Design review of a nanobody against an L,D-transpeptidase domain

This site on an L,D-TPase catalytic domain-containing protein from Actinomycetota posed a mixed chemical problem. Aromatic and aliphatic side chains lay among charged residues and exposed backbone, so a binder had to cover nonpolar surface while leaving polar groups with partners. All structures and binding outcomes described here were predicted by computation, and none came from an assay.

Target sequence: MLALQQQLGATGYWCGEPDGGFGHLTQQAVWAVQKAHGLVRDGIAGPATQAAIETGYRPAPVAGGDHVEVHLGPQLLLVVRGGATTMVLNTSTGNEEPYEFRGEEYTAQTPTGDYVVGFMDSVGTAGDGWREGELGELYRPMFYDGNYAVHGSGSIPPWPASHGCARISTAAMDMFWSEGLLGMGGRVVVV

Starting nanobody: QVQLQESGGGLVQAGGSLRLSCAASGSISSDGILTWYRQAPGKQREWVATMNGEGTINYASSVEGRFTLSRDNAKNTVYLQMNSLKPEDTAVYYCNLGQFFRSYWGQGTQVTVSS

Predicted starting complex, target first:
């Protein structure tokens, strides 16, 4: 298990600190590899998944320079530096289902586009990093298009499950804040 | 649904001032996030200033001390007062409103600062 976690990290599939235990962050990284290779998204590091990790393959970005990319088809979030993918995360975006809010109909879409972060909240409503939203809580969000954000969540399945935001693990979101991987004026490309 | 209309752009000499307005056709929520962006031809869109629902205002370092963001709730209007303008401030200025899981964009207003 420790060797798997070290190889995931070395190939750009972030899983936190290698600790030798299969936990939430390791599953997130396994899903990211499976998505990148078109494998069954079972979250299990079987032989096909281990062979995929050994290739070192990371999805190519669609834009040059430094930014974050959200790829809606595979449900992946890429960190791009110098036009190269340096990190790949499992993400969950809008599920495209209808929902009702305050008597109005919405579709849970994540609109494609080329955006810039204009608002961030590291503190949250009660000072614990969780911003209270009207359809749920957002962990330390970075908003790039009105109320659309990249944010931490306790639930990041390998398929679209949000109302439109891009979810990542709370630990990954903390890493984004601490390492400056995204911030005020930072570019977010959604494809 | 909310529609945004920017106004107040134009041609001004360096050192001059302009006041941009972003008028909303409907109510701006107390929790609404109001952001000004700008984009010069051939350049990436740039963040300028944000007012969040708590009334906290943040400015990009390139405009801090020169630009002032304010809000008139009775008129559903946000203002960007731009002083000490420089040629580098030349761009189309866009306002954005985020509220109730929607993002609203204005059509933009051109600001041109001549040397």
């Amino acid at each position: 298990m420790l060797a798997l976690q070290q190889q995931l990290g070395a190939t750009g599939y972030w899983c936190g600190e290698p600790d030798g235990g299969f936990g939430h962050l390791t599953q997130q990284a396994v899903w990211a590899v499976q998505k990148a290779h078109g494998l069954v998204r079972d979250g299990i590091a079987g032989p096909a998944t281990q062979a995929a990790i050994e290739t070192g393959y990371r999805p190519a970005p669609v834009a040059g320079g430094d930014h974050v990319e959200v790829h809606l088809g595979p449900q992946l979030l890429l960190v791009v530096r110098g036009g190269a993918t340096t990190m790949v995360l499992n993400t969950s975006t809008g599920n495209e289902e209808p929902y009702e809010f305050r008597g109005e109909e919405y579709t849970a879409q994540t609109p494609t586009g080329d955006y810039v972060v204009g608002f961030m909240d590291s503190v949250g409503t009660a000072g614990d990093g969780w911003r209270e939203g009207e359809l749920g809580e957002l962990y330390r969000p970075m908003f790039y298009d009105g109320n659309y954000a990249v944010h931490g969540s306790g639930s990041i399945p390998p398929w679209p499950a949000s109302h439109g935001c891009a979810r990542i693990s709370t630990a990954a979101m903390d890493m984004f804040w601490s390492e400056g991987l995204l911030g005020m004026g930072g570019r977010v490309v959604v494809v | 649904q909310v529609q945004l209309q920017e106004s107040g752009g134009g041609l001004v000499q360096a050192g001059g001032s302009l006041r941009l307005s972003c008028a909303a056709s409907g109510s701006i929520s107390s929790d609404g996030i109001l952001t000004w962006y700008r984009q010069a031809p051939g350049k990436q869109r740039e963040w300028v200033a944000t007012m969040n629902g708590e009334g906290t205002i943040n400015y990009a370092s390139s405009v801090e001390g020169r630009f002032t963001l304010s809000r008139d709730n009775a008129k559903n209007t946000v203002y960007l007062q731009m002083n000490s303008l420089k040629p580098e401030d030349t761009a189309v200025y866009y306002c954005n409103l985020g509220q109730f899981f929607r993002s609203y964009w204005g059509q933009g207003t051109q600001v041109t600062v001549s040397s």

Residues are numbered sequentially along each chain, not by an antibody scheme. In the starting model, the binder's framework, CDR1 and CDR2 met the target around Val116 to Phe119, while CDR3 reached target Phe101, Tyr106, Leu135 and Asp145. Each step mutated the current lead, meaning the best design up to that point.

Step 1. Mutating binder Thr50 to Ile and Arg102 to Met was predicted to weaken binding greatly, and the starting design stayed. Thr50 had hydrogen-bonded to the backbone of target Gly118, while binder Arg102 had bonded to the backbone of target Glu105 and rested against Tyr106. Neither new side chain could supply those bonds, a plausible cost, but the variant had no reliable pose to confirm it.

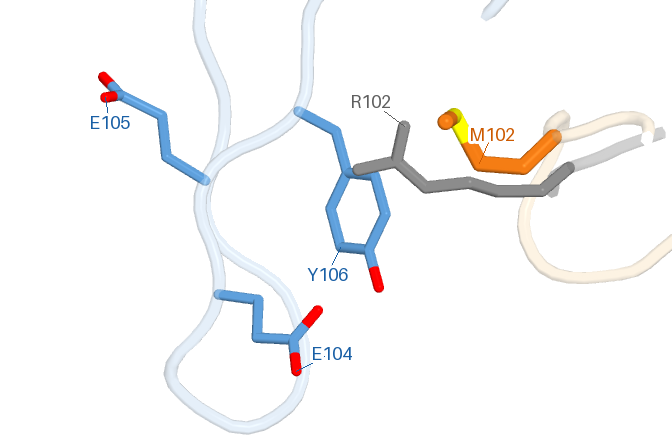
Binder Arg102 to Met near target Glu104, Glu105 and Tyr106, with the old side chain gray, the new one orange and target residues blue. Each close-up shows one of several predicted models, with close polar atoms joined by dashes; the text goes by what most predictions agree on, which may be fewer bonds.

Step 2. With binder Gly98 to Glu and Phe101 to Trp, the design was expected to be a much weaker binder and was dropped. Gly98 had grazed target Gly146 and Asn147, and binder Phe101 had lain against target Phe101, Glu134 and Leu135. The variant could not be placed with confidence. Both mutations added bulk, so crowding at either position was possible.

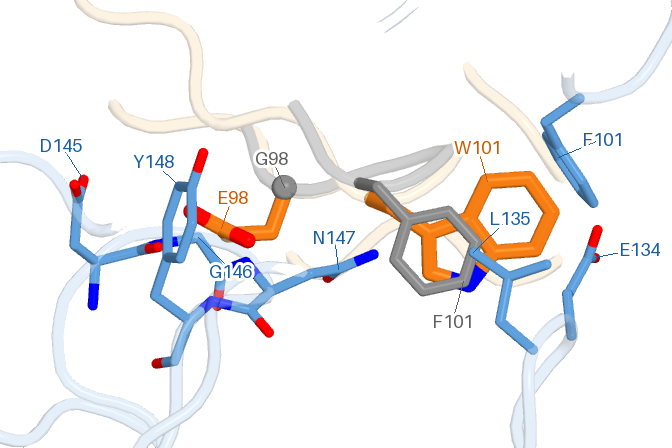
Binder Gly98 to Glu and Phe101 to Trp, laid onto the earlier pose near target Phe101, Leu135, Gly146 and Asn147.

Step 3. A variant carrying binder Phe100 to Ile and Arg102 to Tyr was predicted to bind more weakly and was not kept. Phe100 had touched target Arg102 and bonded through its backbone to target Tyr106. Ile100 instead touched target Phe101, with a backbone bond to Asn147. Binder Tyr102 kept the contact with target Tyr106 but lacked arginine's bond to Glu105. Either change could have accounted for the loss.

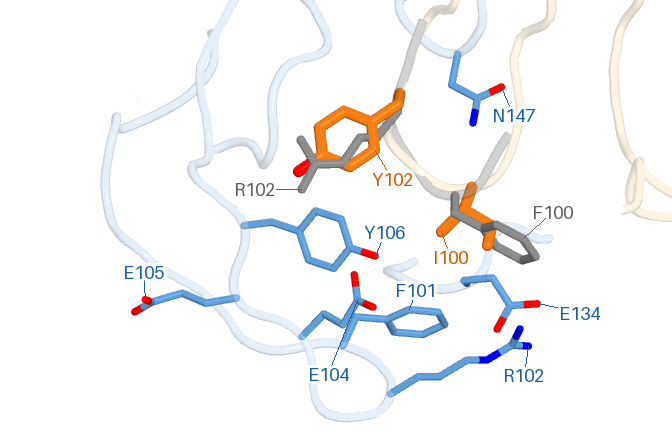
Binder Phe100 to Ile and Arg102 to Tyr beside target Phe101, Arg102, Tyr106 and Asn147.

Step 4. Mutating binder Glu54 to Asp and Phe101 to Met was predicted to strengthen binding, and both entered the current lead. The shorter Asp54 gave up a salt bridge to target Arg131. Met101 still met target Phe101 and Leu135 but no longer Glu134, and binder Arg102 lost its bond to target Glu105. These losses did not explain the gain, although a slimmer, more flexible residue at 101 may have eased the fit.

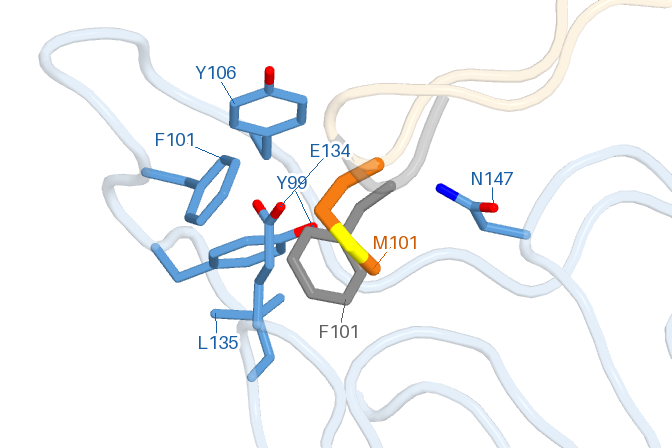
Binder Phe101 to Met among target Phe101, Tyr106, Glu134 and Leu135.

Step 5. Binder Gly98 to Asp and Ser103 to Val together were predicted to weaken binding, leaving the current lead in place. Gly98 had lightly touched target Gly146 and Asn147, and Ser103 had hydrogen-bonded to target Asp145. The variant adopted a different pose, with both new residues at target His24. Removing a hydroxyl and adding an acid near Asp145 may have disfavored the original arrangement.

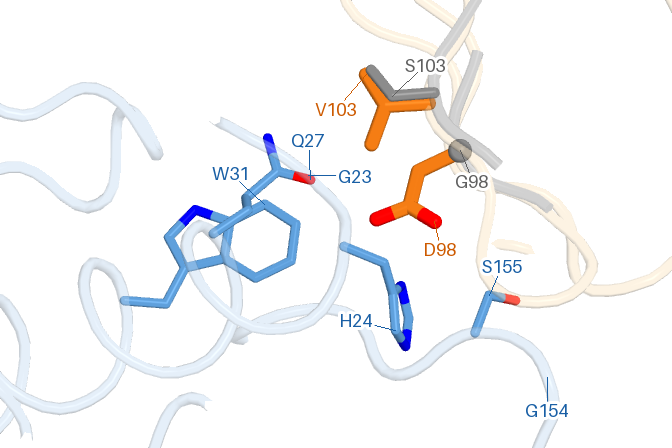
Binder Gly98 to Asp and Ser103 to Val near target His24, Gln27 and Trp31, with the old binder laid onto the new pose.

Step 6. With binder Met101 to Tyr and Ser103 to Tyr, the design was predicted to bind far more weakly and was set aside. Met101 had rested on target Phe101 and Leu135, and Ser103 had offered its hydroxyl to target Asp145. Tyrosine carries its hydroxyl much farther from the backbone, and either ring may have been too large. No dependable pose emerged.

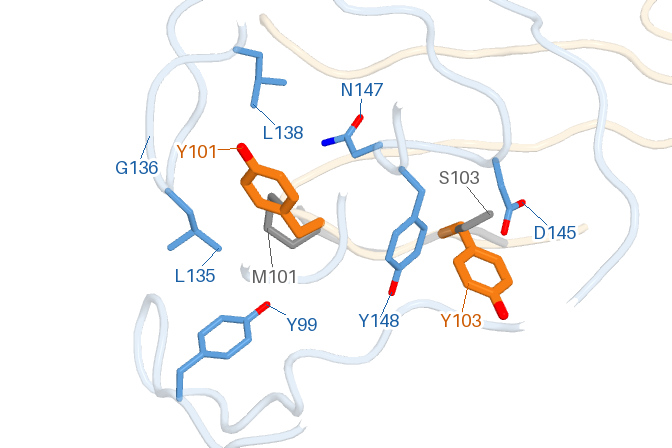
Binder Met101 to Tyr and Ser103 to Tyr with target Leu135, Asp145, Asn147 and Tyr148.

Step 7. Binder Met101 to Phe and Arg102 to Tyr were predicted to weaken binding sharply, so neither was retained. The restored ring added contacts with target Tyr106 and Glu134. Binder Tyr102 stayed against target Tyr106 but lost the salt bridge that arginine made to Glu104 in the current lead. The pose shifted, and binder Phe100 lost its hold on target Arg102 and Tyr106. The extra packing apparently did not repay this disturbance.

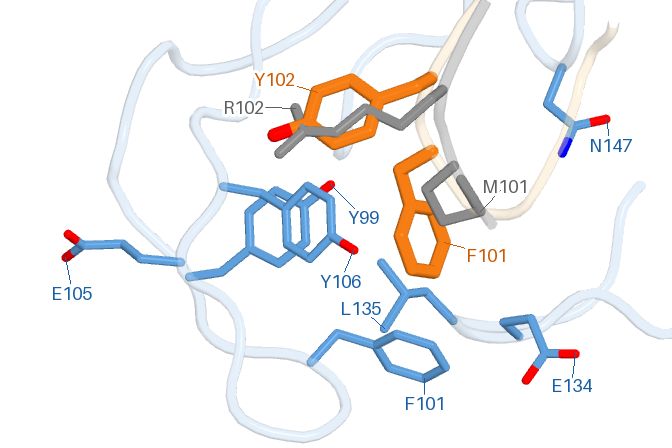
Binder Met101 to Phe and Arg102 to Tyr among target Phe101, Tyr106, Glu134 and Leu135.

Step 8. A variant carrying binder Asn58 to Leu and Phe100 to Tyr was predicted to bind more tightly and became the current lead. Asn58 had made no lasting contact, whereas Leu58 reached target Phe119, a suitable partner for an aliphatic side chain. Tyr100 kept the earlier contacts and added a backbone hydrogen bond to target Glu134, while the backbone of binder Gln99 gained one to target Asn147. Either mutation, or both, could have supplied the benefit.

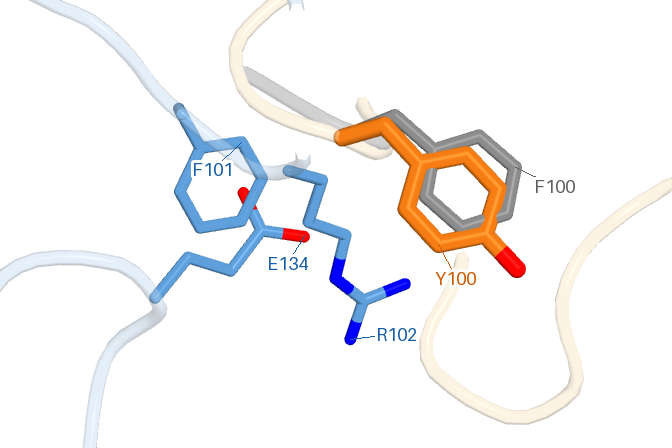
Binder Phe100 to Tyr beside target Phe101, Arg102 and Glu134.

Step 9. With binder Asn52 to Met and Ser103 to Asp, the design was expected to be a far weaker binder and was discarded. Asn52 had lain against target Phe119, and Ser103 had bonded to target Asp145 while touching Tyr148. Replacing that hydroxyl with a carboxylate would have set acid against acid. This remained an inference, since the pose was uncertain and Met52 came with it.

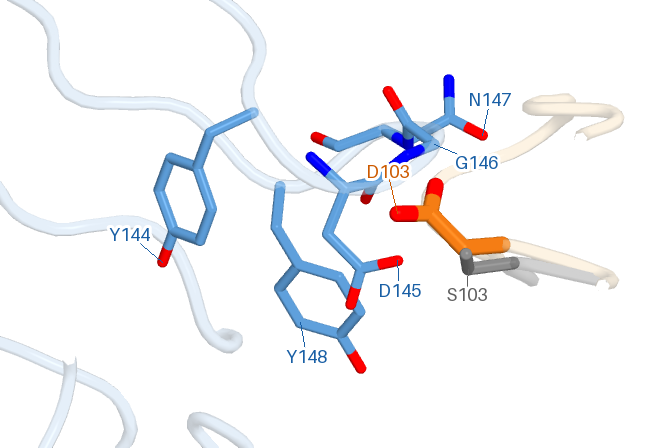
Binder Ser103 to Asp, laid onto the earlier pose beside target Asp145, Gly146 and Tyr148.

Step 10. Mutating binder Ile33 to Tyr and Asn52 to Asp was predicted to weaken binding greatly, and the current lead stood. Tyr33 kept isoleucine's contacts with target Phe119 and Phe143 and added bonds to the backbone of Gly146 and Asn147, while binder Gln99 lost its bond to target Asn147. Asp52 remained on target Phe119. The tyrosine may have competed with CDR3 for that loop, or a charge beside Phe119 may have been costly to shield from water.

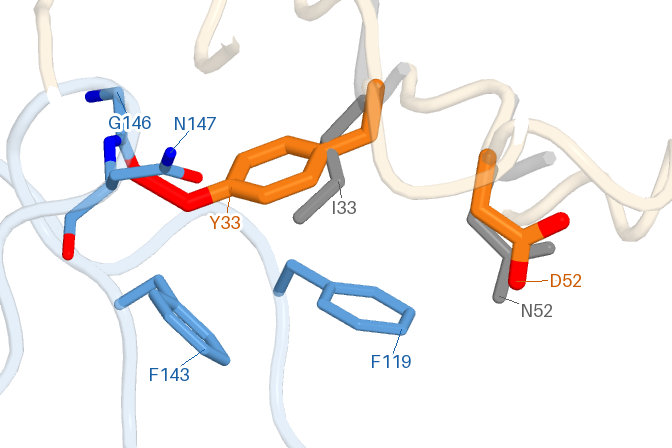
Binder Ile33 to Tyr and Asn52 to Asp with target Phe119, Phe143, Gly146 and Asn147.

Step 11. Binder Arg102 to Gly, made alone, was predicted to leave binding about unchanged and was not carried forward. Side-chain packing against target Tyr106 gave way to a hydrogen bond between the backbones of Gly102 and target Asn147. Nearby, binder Tyr100 switched a backbone bond from target Glu134 to Asn147, binder Met101 reached target Tyr99, and binder Ser103 bonded to target Gly146, while binder Gln99 released Asn147. The gains and losses seemed to cancel.

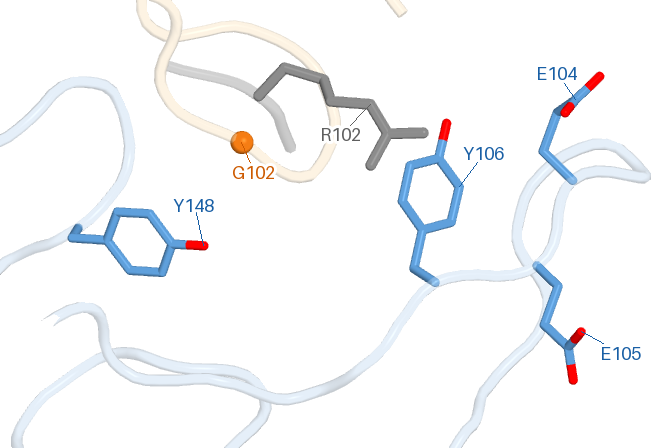
Binder Arg102 to Gly near target Glu104, Glu105, Tyr106 and Tyr148.

Step 12. A variant with binder Met101 to His and Ser103 to His was predicted to bind much more weakly and was dropped. In the current lead, Met101 touched target Phe101, Tyr106, Glu134 and Leu135, and Ser103 sat against target Asp145 and Tyr148. Rigid, polar rings may have fitted poorly at either place, though no trustworthy pose was available to show how.

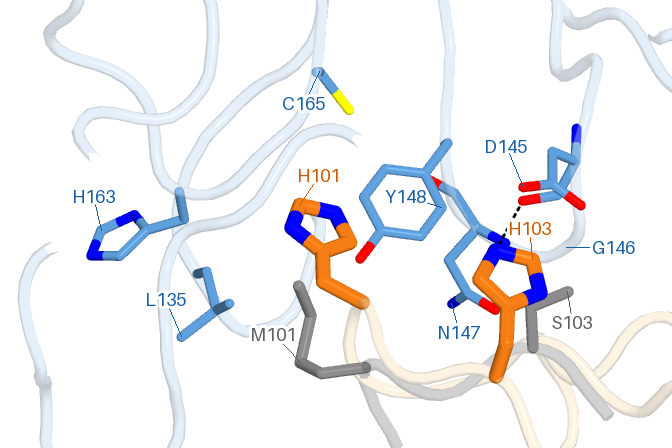
Binder Met101 to His and Ser103 to His with target Leu135, Asp145, Tyr148 and His163.

Step 13. The single mutation of binder Asn96 to Asp was predicted to weaken binding severely, so Asn96 stayed. Aspartate kept the hydrogen bond to the backbone of target Gly146 but brought a negative charge close to Asp145. Backbone bonds from binder Gln99 to target Asn147 and from binder Tyr100 to target Glu134 also disappeared. Because the two side chains are nearly the same shape, charge repulsion was the likeliest cause.

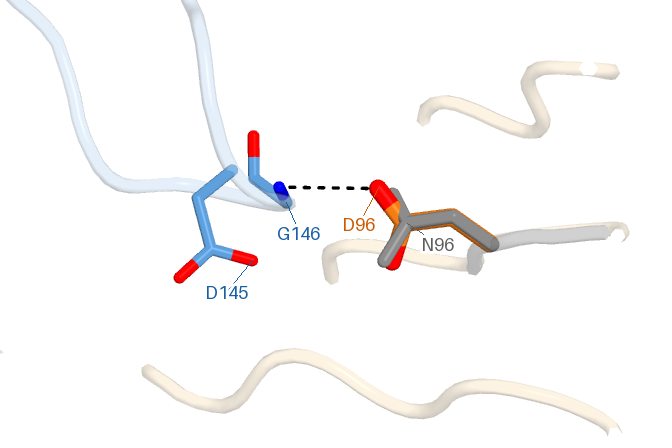
Binder Asn96 to Asp beside target Asp145 and Gly146.

Step 14. The single mutation of binder Met101 to Gly was predicted to strengthen binding and joined the current lead. It removed packing against target Phe101, Tyr106, Glu134 and Leu135, along with the loop's backbone bonds to Glu134. In exchange, the backbones of binder Gly98, Tyr100, Gly101 and Arg102 all gained hydrogen bonds to target Asn147. Glycine's small size and conformational freedom probably let CDR3 close around that asparagine, which appeared to outweigh the lost packing.

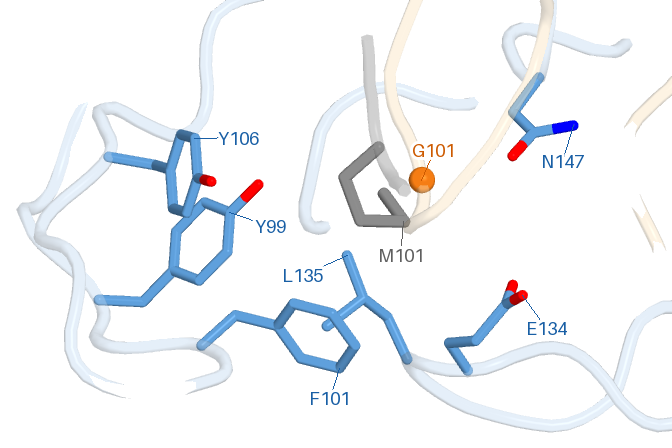
Binder Met101 to Gly among target Phe101, Tyr106, Leu135 and Asn147.

Step 15. With binder Gly98 to Ser, the design was expected to be a much weaker binder, and glycine was kept. The backbone of Gly98 had bonded to target Asn147, and the variant found no well-defined pose. That so small an addition mattered on its own suggested either no room for a side chain or a backbone shape that only glycine adopts easily.

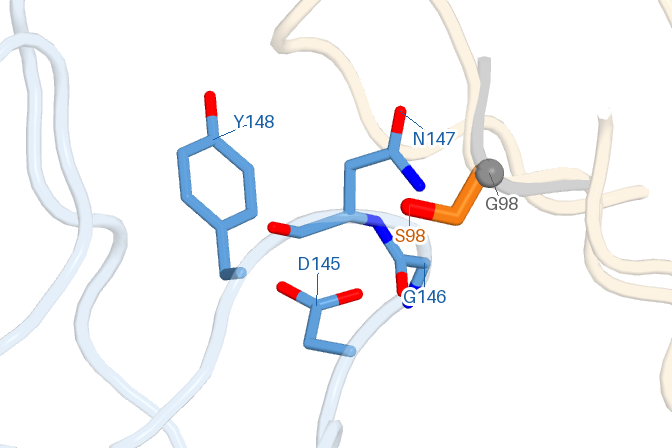
Binder Gly98 to Ser, laid onto the earlier pose near target Asp145, Gly146, Asn147 and Tyr148.

Step 16. Binder Thr50 to Asp and Gly98 to Ala were predicted to weaken binding greatly, and neither was adopted. Thr50 had bonded to the backbone of target Gly118 and touched Phe119, an awkward setting for a charge. Alanine added a methyl group where the binder's backbone met target Asn147. With placement uncertain, the effects could not be separated, though step 15 suggested that losing glycine might suffice.

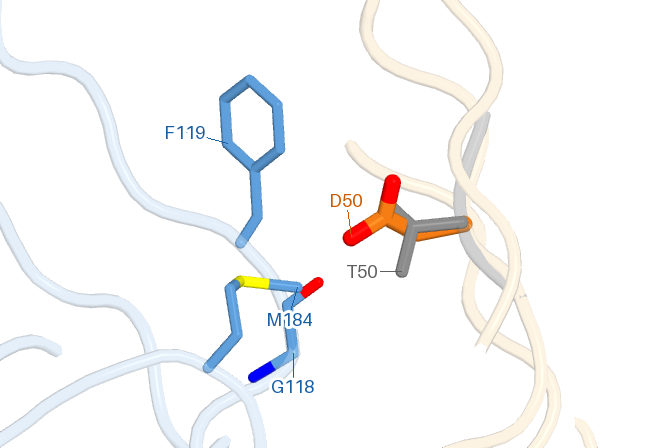
Binder Thr50 to Asp, laid onto the earlier pose beside target Gly118, Phe119 and Met184.

Step 17. A variant carrying binder Gly98 to Tyr was predicted to bind far more weakly, leaving the current lead unchanged. Its new contacts could not be assigned reliably. The ring presumably obstructed the close backbone approach to target Asn147, consistent with the other replacements of this glycine.

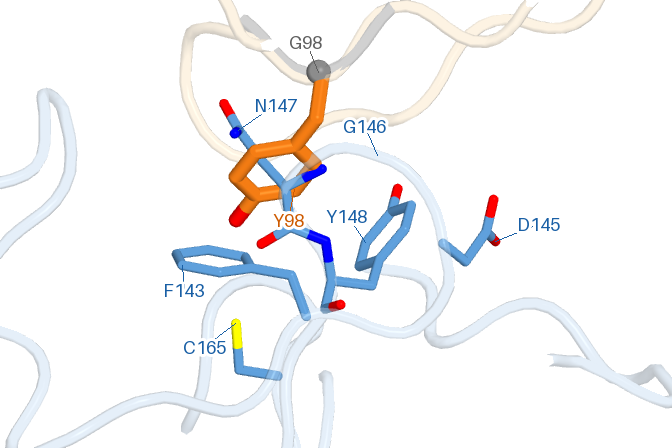
Binder Gly98 to Tyr, laid onto the earlier pose among target Phe143, Gly146, Asn147 and Tyr148.

Step 18. Mutating binder Ile33 to Arg and Ser103 to Arg was predicted to weaken binding sharply, and both were discarded. Ile33 had covered target Phe119 and Phe143, and Ser103 had bonded to target Asp145 and the Gly146 backbone. Although arginine could in principle pair with Asp145, no convincing pose resulted. Long, charged side chains may have suited neither the aromatic patch nor the space that serine occupied.

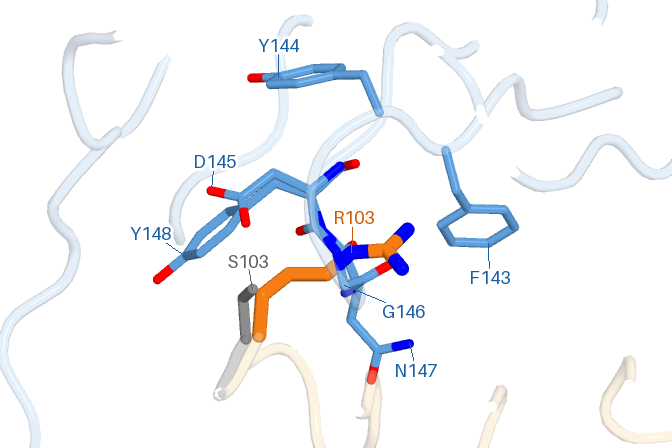
Binder Ser103 to Arg, laid onto the earlier pose near target Asp145, Gly146 and Tyr148.

The best design overall came from step 14 and was expected to be a far stronger binder than the start, with a confidently modelled interface. It carried Glu54 to Asp, Asn58 to Leu, Phe100 to Tyr and Phe101 to Gly, the last by way of methionine.

Final sequence: QVQLQESGGGLVQAGGSLRLSCAASGSISSDGILTWYRQAPGKQREWVATMNGDGTILYASSVEGRFTLSRDNAKNTVYLQMNSLKPEDTAVYYCNLGQYGRSYWGQGTQVTVSS

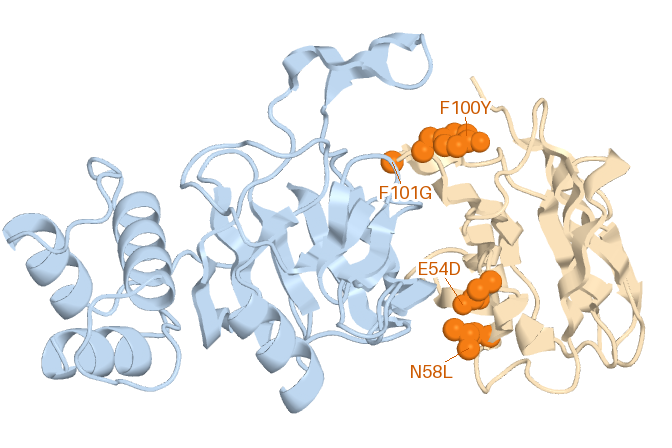
The whole final complex, with the target pale blue, the binder pale orange and side chains that differ from the start as orange spheres.

The predictions favored a CDR3 whose backbone, from position 98 to 102, hydrogen-bonded to target Asn147, with glycine at binder positions 98 and 101. Binder Tyr100 supplied aromatic packing against target Phe101, Arg102 and Glu134, while the side chain of binder Arg102 appeared dispensable when tested. Target Asp145 and Gly146 were best met by neutral hydrogen-bond donors, namely binder Asn96, Ser103 and Trp105. Around target Phe119, the favored binder residues were aliphatic Ile33 and Leu58 and small, uncharged Thr50 and Asn52. Binder Tyr37, Arg45 and Trp47 covered target Val116, Gly118 and Met184 but were never varied.

The clearest things to avoid were a side chain at binder position 98 and an acid at 96. Designs with rings at 101, tyrosine at 102, or replacements at 33, 50, 52 or 103 were also predicted to bind more weakly, though that evidence came only from paired mutations.